# Editing a nanobody against a nuclear transport factor 2 family protein

The surface covered by this nanobody joined an exposed loop, bearing aromatic and charged side chains, to hydrophobic patches on two helices. It belonged to a nuclear transport factor 2 family protein from Actinomycetota. All structures and binding effects described here came from computation, not measurement.

Target sequence: MPEPHPFRRAAESKDLELLRETLREDVVLHSPILFRGFEDRDVVAAVLTHVIAVFEDFRYLDEVVDGSTVVLRFKAMVGDRELEGIDLLELDADGKVAELTVFMRPLSAVNRFNERMIERFQASPPTAASPL

Starting nanobody: QVQLQESGGGLVQAGGSLRLSCAASGSISNFDFAGWYRQAPGKQREFVAISLYGLKAYAGSVKGRFTISRDNAKNTVYLQMNSLEPEDTAVYYCNVANDENDYWGQGTQVTVSA

Folding the sequences together gives this model.
């Protein structure tokens, strides 16, 4: 049955609650920028929320499925720069995303993306620690 | 080349507080990623907290109780742990990373008694 993976549908529709539900509790996200991955469903969902906000005109162009591996090719704009990338999903037995690796090109667009992500991270208030 | 050393662990009663310190042997100002992880006996290592460019994020089980911070002038990363529960018992490891390197401490034991 050739329906899009739920992750694809959630990301394209910008349905953040659905997107979070596609992720395994201990999901790992490997960004195209950092050596360390992001871990934990709520952390990864929060990072992806920032990604969705940075990307303009985001769309998936291709979906390739091989067993528990799903490859989604996409295009987007960051400001006036076009980028292209791949979301590599590894699924668990329940069909949840256990690992997500993101690859992107060209370098100048990746650099613009990184600048926008850094700005958003710097502007984020700390997750509220309870008042002392 | 940076070496990390955690301290501040120990035995504490449930409801208590501890502050963990992770002292680096050199500058950490070039390591935008800082994190804390933990491993209980017989369990896999799990994520606790990260700091990245001002973003601070926490595992659901510690959110609202733990706070990550860093002091680049002292080359130190901290984890403030409040309202500790027996389930927080583990060895705690600090981590700093950037786009090239990934350094880990040796760990400090935290034991929370009922």
């Amino acid at each position: 049955m050739p329906e899009p993976h739920p992750f694809r549908r959630a990301a394209e529709s910008k349905d953040l609650e659905l997107l979070r539900e596609t992720l395994r509790e201990d999901v790992v996200l490997h960004s195209p920028i950092l050596f360390r991955g992001f871990e934990d469903r709520d952390v990864v969902a929060a990072v992806l929320t920032h990604v969705i906000a940075v990307f303009e005109d985001f769309r998936y162009l291709d979906e390739v499925v091989d067993g528990s591996t799903v490859v989604l090719r996409f295009k987007a704009m960051v400001g006036d720069r076009e980028l292209e990338g791949i979301d590599l999903l590894e699924l668990d037995a329940d069909g949840k995303v256990a690992e997500l690796t993101v690859f992107m090109r060209p370098l100048s667009a990746v650099n613009r993306f990184n600048e926008r992500m850094i700005e958003r991270f710097q502007a984020s208030p700390p997750t509220a620690a309870s008042p002392l | 080349q940076v070496q990390l050393q955690e301290s501040g662990g120990g035995l504490v009663q449930a409801g208590g507080s501890l502050r963990l310190s992770c002292a680096a042997s050199g500058s950490i100002s070039n390591f935008d990623f800082a994190g804390w992880y933990r491993q209980a006996p017989g369990k896999q290592r799990e994520f606790v907290a990260i700091s990245l460019y001002g973003l601070k994020a926490y595992a659901g089980s510690v959110k609202g109780r733990f706070t990550i911070s860093r002091d680049n002038a002292k080359n130190t990363v901290y984890l403030q742990m409040n309202s500790l529960e027996p389930e927080d018992t583990a060895v705690y490891y600090c981590n700093v990373a950037n786009d090239e390197n990934d350094y880990w401490g040796q760990g400090t034991q935290v034991t929370v008694s009922a």

Residues are numbered sequentially along each chain, not by an antibody scheme. At the outset, the binder's CDR2 lay against target Leu34, Phe38, Val43, Ile118 and Phe121, while CDR1, CDR3 and framework residues surrounded target Arg36. Each design was made from, and compared with, the current lead, initially this starting nanobody.

## Design 1: Tyr53→Thr and Gly54→Glu

These CDR2 edits yielded a far looser predicted binder. Binder Tyr53 had rested on target Ile118 and Phe121, while Gly54 grazed Phe121 and Ser124. The variant could not be placed reliably, so its contacts were unknown. Shrinking a hydrophobic side chain or adding charge beside this patch may have been responsible. Both edits were dropped.

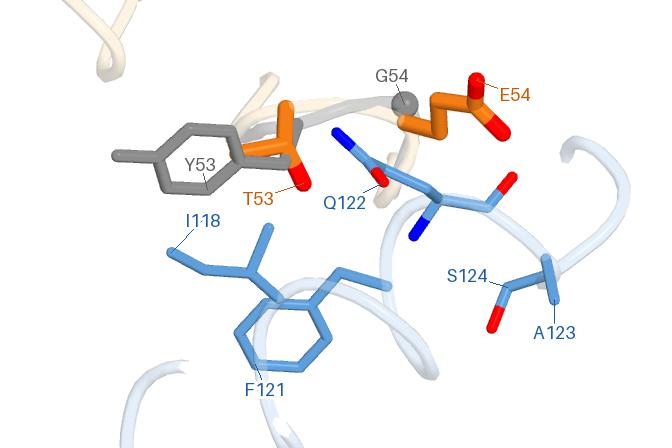
Tyr53→Thr and Gly54→Glu, overlaid on the earlier pose near Ile118 and Phe121, with old side chains gray, new ones orange and target residues blue. Throughout, dashed lines are the polar contacts of just the one model drawn; the description keeps to bonds found in a majority of the models.

## Design 2: Leu55→Trp

For this CDR2 edit, the prediction was a large improvement. Binder Leu55 had packed against target Phe121 and shared a backbone hydrogen bond with it. Tryptophan lost that bond but reached Ala46, Val47 and Ser124 as well as Phe121, suggesting that its broad ring filled hydrophobic space between the helices. Elsewhere, binder Phe33 gained contact with target Phe38, and binder Tyr37 hydrogen-bonded to target Arg36, although binder Asp102 stopped packing against that arginine. This became the current lead.

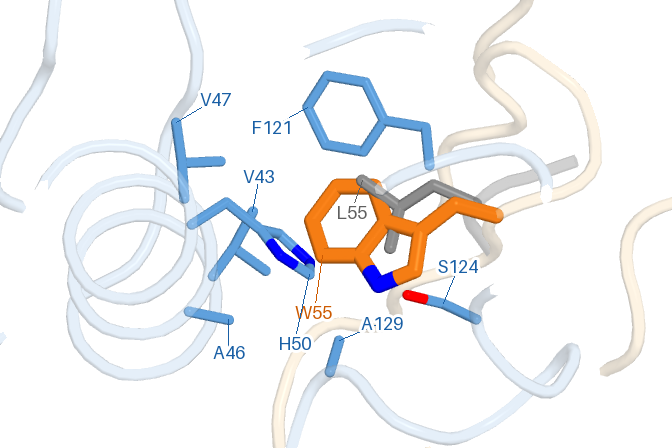
Leu55→Trp among target Val43, Ala46, Val47, Phe121 and Ser124.

## Design 3: Asp32→Pro and Gly54→Asn

This pair was expected to strengthen the complex. Binder position 32, in CDR1, made no persistent target contact before or after. Gly54 had only brushed target Pro126, whereas Asn54 packed against Gln122 and Pro126 and hydrogen-bonded to the backbones of Phe121 and Gln122. Binder Trp55 also recovered the backbone bond to Phe121. The new bonds offered a plausible explanation, though proline might have helped by stiffening its loop. Both edits entered the current lead.

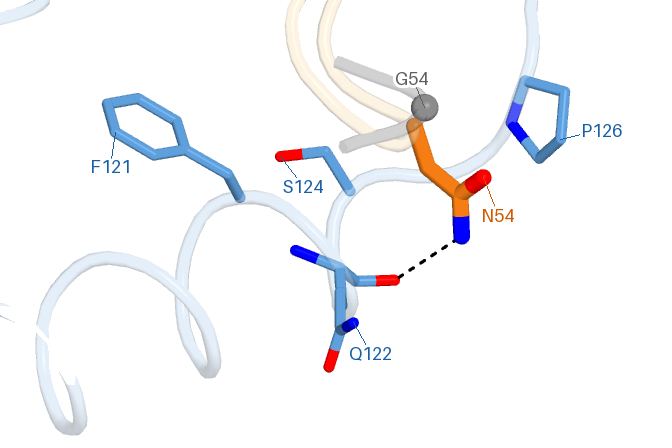
Gly54→Asn beside target Phe121, Gln122 and Pro126.

## Design 4: Phe33→Met and Asp102→Glu

Together, these edits gave a tighter binder in the model. In CDR1, Met33 touched target Arg36 and Phe38, as phenylalanine had. In CDR3, Glu102 kept the salt bridge to target Arg36 and the contact with Phe35, but no longer packed against the arginine. Flexible methionine or the longer acid may have fitted more comfortably, but the contacts did not explain the gain. This became the current lead.

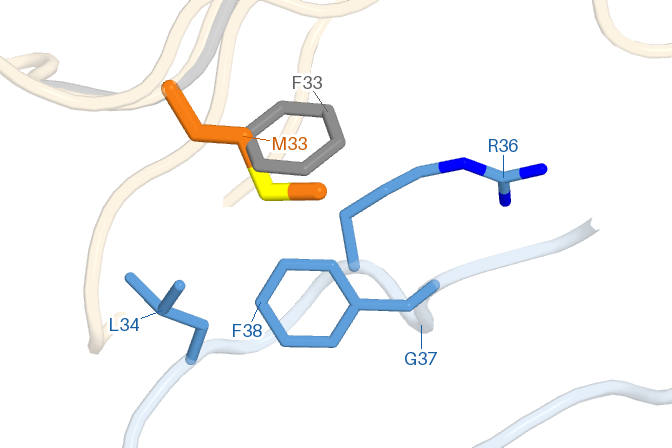
Phe33→Met against target Arg36 and Phe38.

## Design 5: Lys56→Val and Asp99→Met

The computed verdict on this pair was a probable wash. Binder position 56, in CDR2, only skimmed the target's C-terminal tail with either side chain. In CDR3, Met99 turned a glancing contact with target Ile33 into packing, while binder Trp55 lost contact with target Val43. The current lead stood.

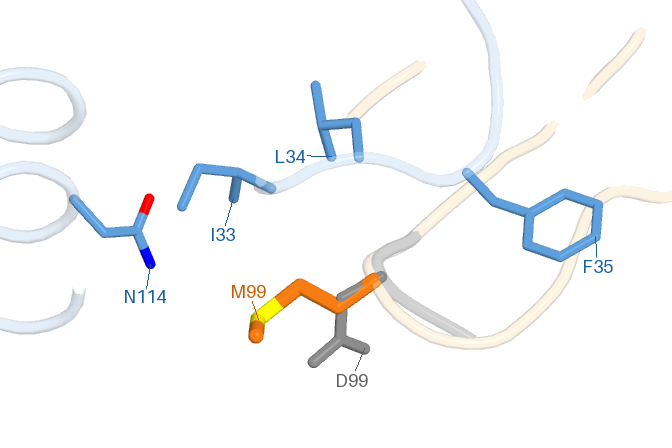
Asp99→Met near target Ile33, Leu34 and Phe35.

## Design 6: Tyr53→Met and Asn54→Phe

These edits were expected to weaken the complex greatly. Binder Met53 retained tyrosine's contacts with target Ile118, Phe121 and Gln122. Phe54 still touched Gln122, but both hydrogen bonds from that position disappeared. A bulky nonpolar ring may have suited this stretch of target backbone poorly, although losing the ring at 53 could also have mattered. Neither edit was kept.

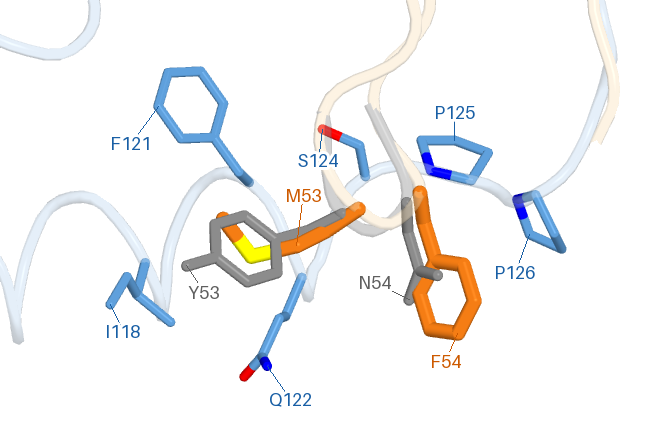
Tyr53→Met and Asn54→Phe beside target Ile118, Phe121 and Gln122.

## Design 7: Ile50→Val and Tyr53→Phe

These CDR2 edits yielded a predicted binder equivalent to the current lead. Binder Val50 gave up isoleucine's contact with target Phe38 and only grazed Val43, which binder Trp55 no longer packed against. Phe53 kept all of tyrosine's contacts, suggesting that the hydroxyl was dispensable. The current lead was retained.

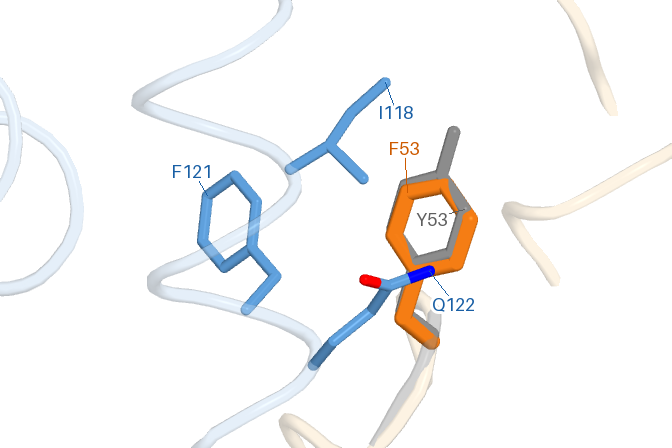
Tyr53→Phe against target Ile118, Phe121 and Gln122.

## Design 8: Lys56→His and Asn101→Ser

Here the prediction was little change. Binder His56 lost lysine's faint contacts with target Pro126 and Ala129, and Ser101, in CDR3, brushed target Phe35 as asparagine had. Both positions appeared peripheral, and neither edit was adopted.

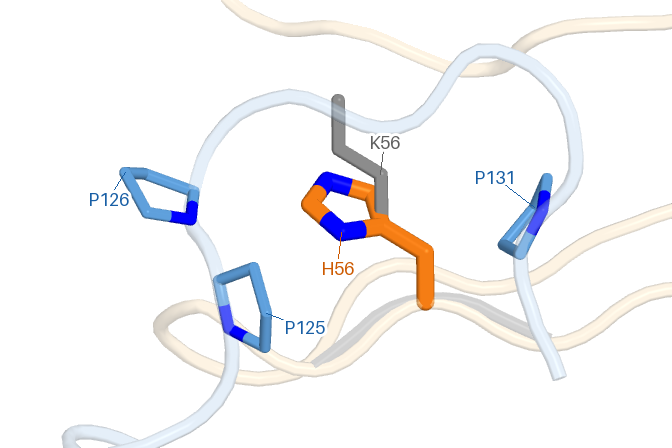
Lys56→His near target Pro125, Pro126 and Pro131.

## Design 9: Ala57→Leu

This CDR2 edit was expected to weaken the complex. Binder Leu57 touched target Val43, as alanine had, but its neighbors' contacts shifted. Binder Trp55 exchanged target Phe38 and Val43 for Ala46 and His50, and binder Phe47 lost target Glu39. The larger side chain probably crowded the tryptophan out of position. Alanine stayed.

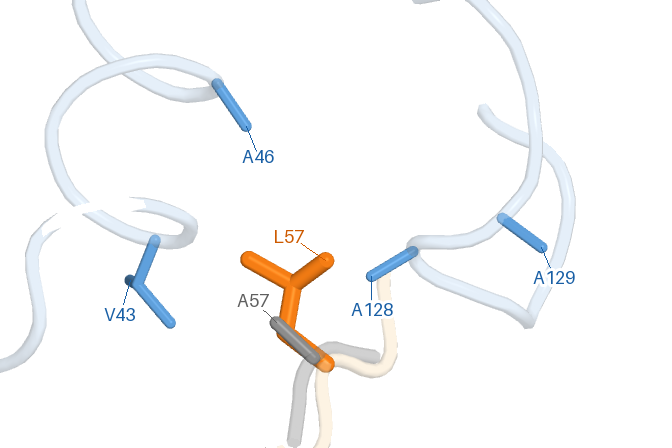
Ala57→Leu near target Val43 and Ala46.

## Design 10: Asp99→Ser and Asn101→Gly

This pair produced a binder modelled as comparable to the current lead. The smaller binder residues made the same faint contacts, Ser99 with target Ile33, Leu34 and Phe35, and Gly101 with Phe35. The original side chains apparently contributed little. The edits were set aside.

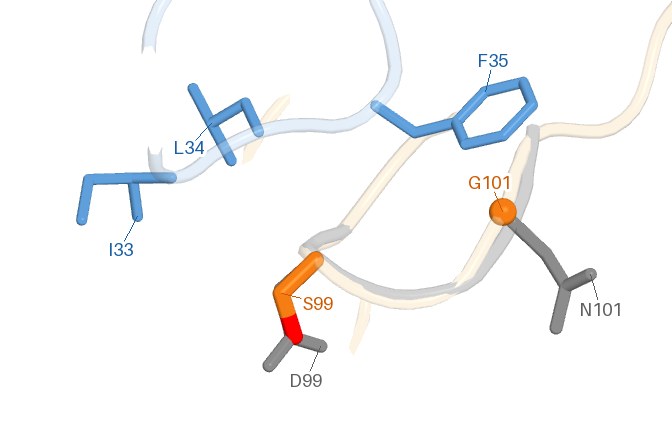
Asp99→Ser and Asn101→Gly beside target Ile33, Leu34 and Phe35.

## Design 11: Asn54→Gln and Asn101→Arg

The predicted effect of these edits was roughly neutral. Binder Gln54 kept the backbone bond to target Phe121 and the packing against Gln122, but lost the hydrogen bond to Gln122, which therefore seemed inessential. Binder Arg101 still only brushed target Phe35, and binder Trp55 lost contact with target Val43. The current lead stood.

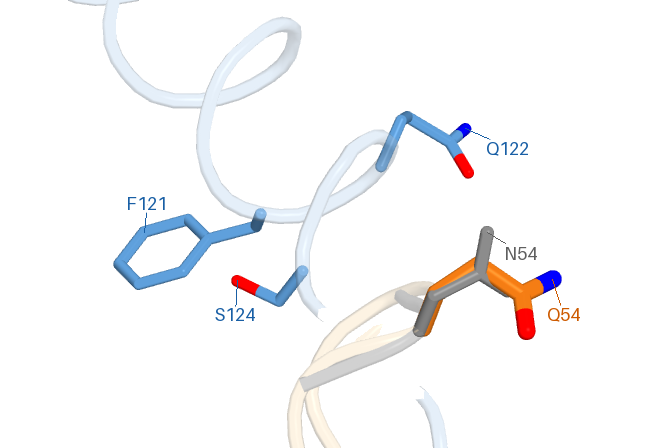
Asn54→Gln beside target Phe121, Gln122 and Ser124.

## Design 12: Ala57→Thr and Asp99→Glu

These edits were expected to leave the complex about as strong as before. Binder Glu99 gained packing against target Ile33 and a hydrogen bond to Asn114. Thr57 kept the contact with target Val43. As in design 9, binder Phe47 lost target Glu39 and binder Trp55 traded target Val43 for Ala46, but this time it did not lose Phe38. Threonine may have been small enough to fit, or gains and losses may have cancelled. Neither edit was kept.

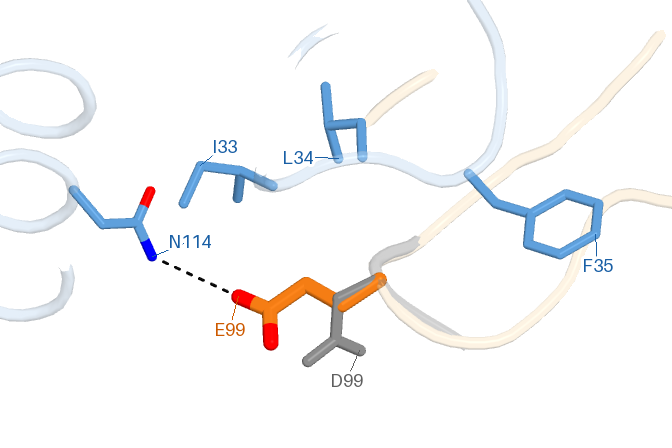
Asp99→Glu near target Ile33 and Asn114.

## Design 13: Met33→Trp and Glu102→Leu

Applied to the current lead, this pair yielded a much looser predicted binder. Binder Trp33 kept target Phe38 but exchanged Arg36 for Leu34. Leu102 packed against target Phe35 and Arg36 but could not form the salt bridge. Binder Asn98 also lost its backbone bond to target Phe35, and binder Trp55 its contact with target Val43. The missing charge was a likely cause, though tryptophan's bulk could have contributed. Both edits were dropped.

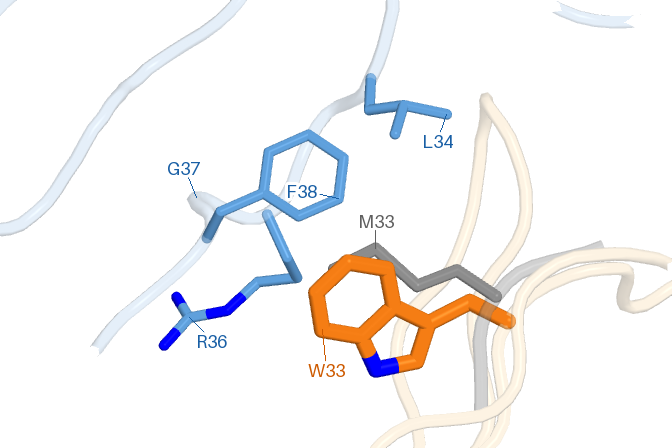
Met33→Trp near target Leu34, Arg36 and Phe38.

## Design 14: Asp99→Asn and Asn101→Phe

The computed outcome was a probable tie. Binder Asn99 packed against target Ile33, which aspartate had only grazed, while even a phenylalanine at binder position 101 merely brushed target Phe35. Added contact at this edge again seemed to count for little. The current lead was retained.

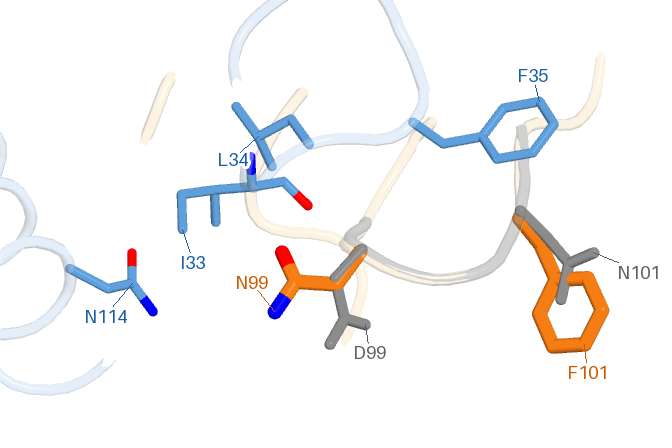
Asp99→Asn and Asn101→Phe near target Ile33, Leu34 and Phe35.

## Design 15: Asn95→Ser and Glu102→Ile

These CDR3 edits were expected to weaken the complex severely. Binder Ser95 lost asparagine's faint contact with target Arg36. Ile102 packed against target Phe35 and Arg36 without a salt bridge, and binder Trp55 lost target Val43. As in design 13, hydrophobic contact apparently could not replace the charge pair, although neither design changed position 102 alone. The edits were discarded.

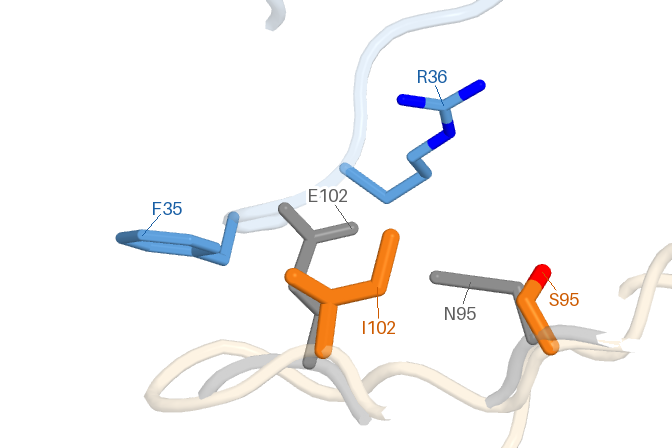
Asn95→Ser and Glu102→Ile beside target Phe35 and Arg36.

## What the target wants from a binder

Design 4 was the best overall, carrying Asp32→Pro, Phe33→Met, Gly54→Asn, Leu55→Trp and Asp102→Glu. It had a confidently modelled interface and was predicted to bind far better than the starting nanobody.

Final nanobody: QVQLQESGGGLVQAGGSLRLSCAASGSISNFPMAGWYRQAPGKQREFVAISLYNWKAYAGSVKGRFTISRDNAKNTVYLQMNSLEPEDTAVYYCNVANDENEYWGQGTQVTVSA

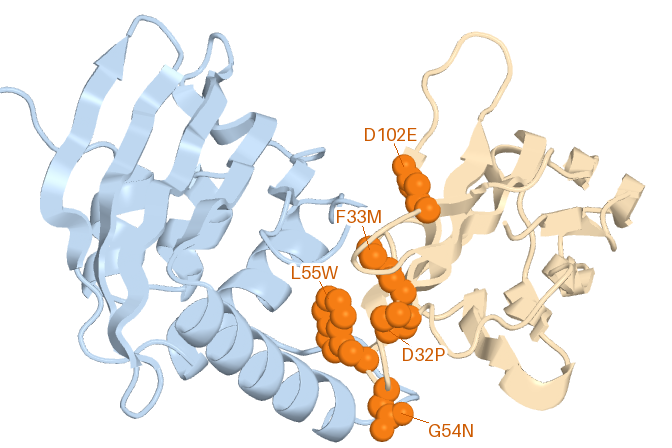
The final complex, with the target pale blue, the binder pale orange and side chains that differ from the start as orange spheres.

At the target's helices, the predictions favored tryptophan at binder position 55, the only edit shown to give a large gain alone. They also favored an aromatic ring at 53, an amide at 54 with its backbone bonded to target Phe121, and a small residue at 57. At the target's loop, they favored an acid at binder position 102 to pair with target Arg36, and methionine at 33, introduced alongside Glu102. Binder Tyr37, Phe47, Leu52 and Trp104 supplied further contacts but were never varied, while positions 56, 99 and 101 tolerated diverse side chains without benefit.

The predictions argued against leucine at binder position 57, hydrophobic replacements for the acid at 102, and paired edits that removed the ring at 53 while placing glutamate or phenylalanine at 54.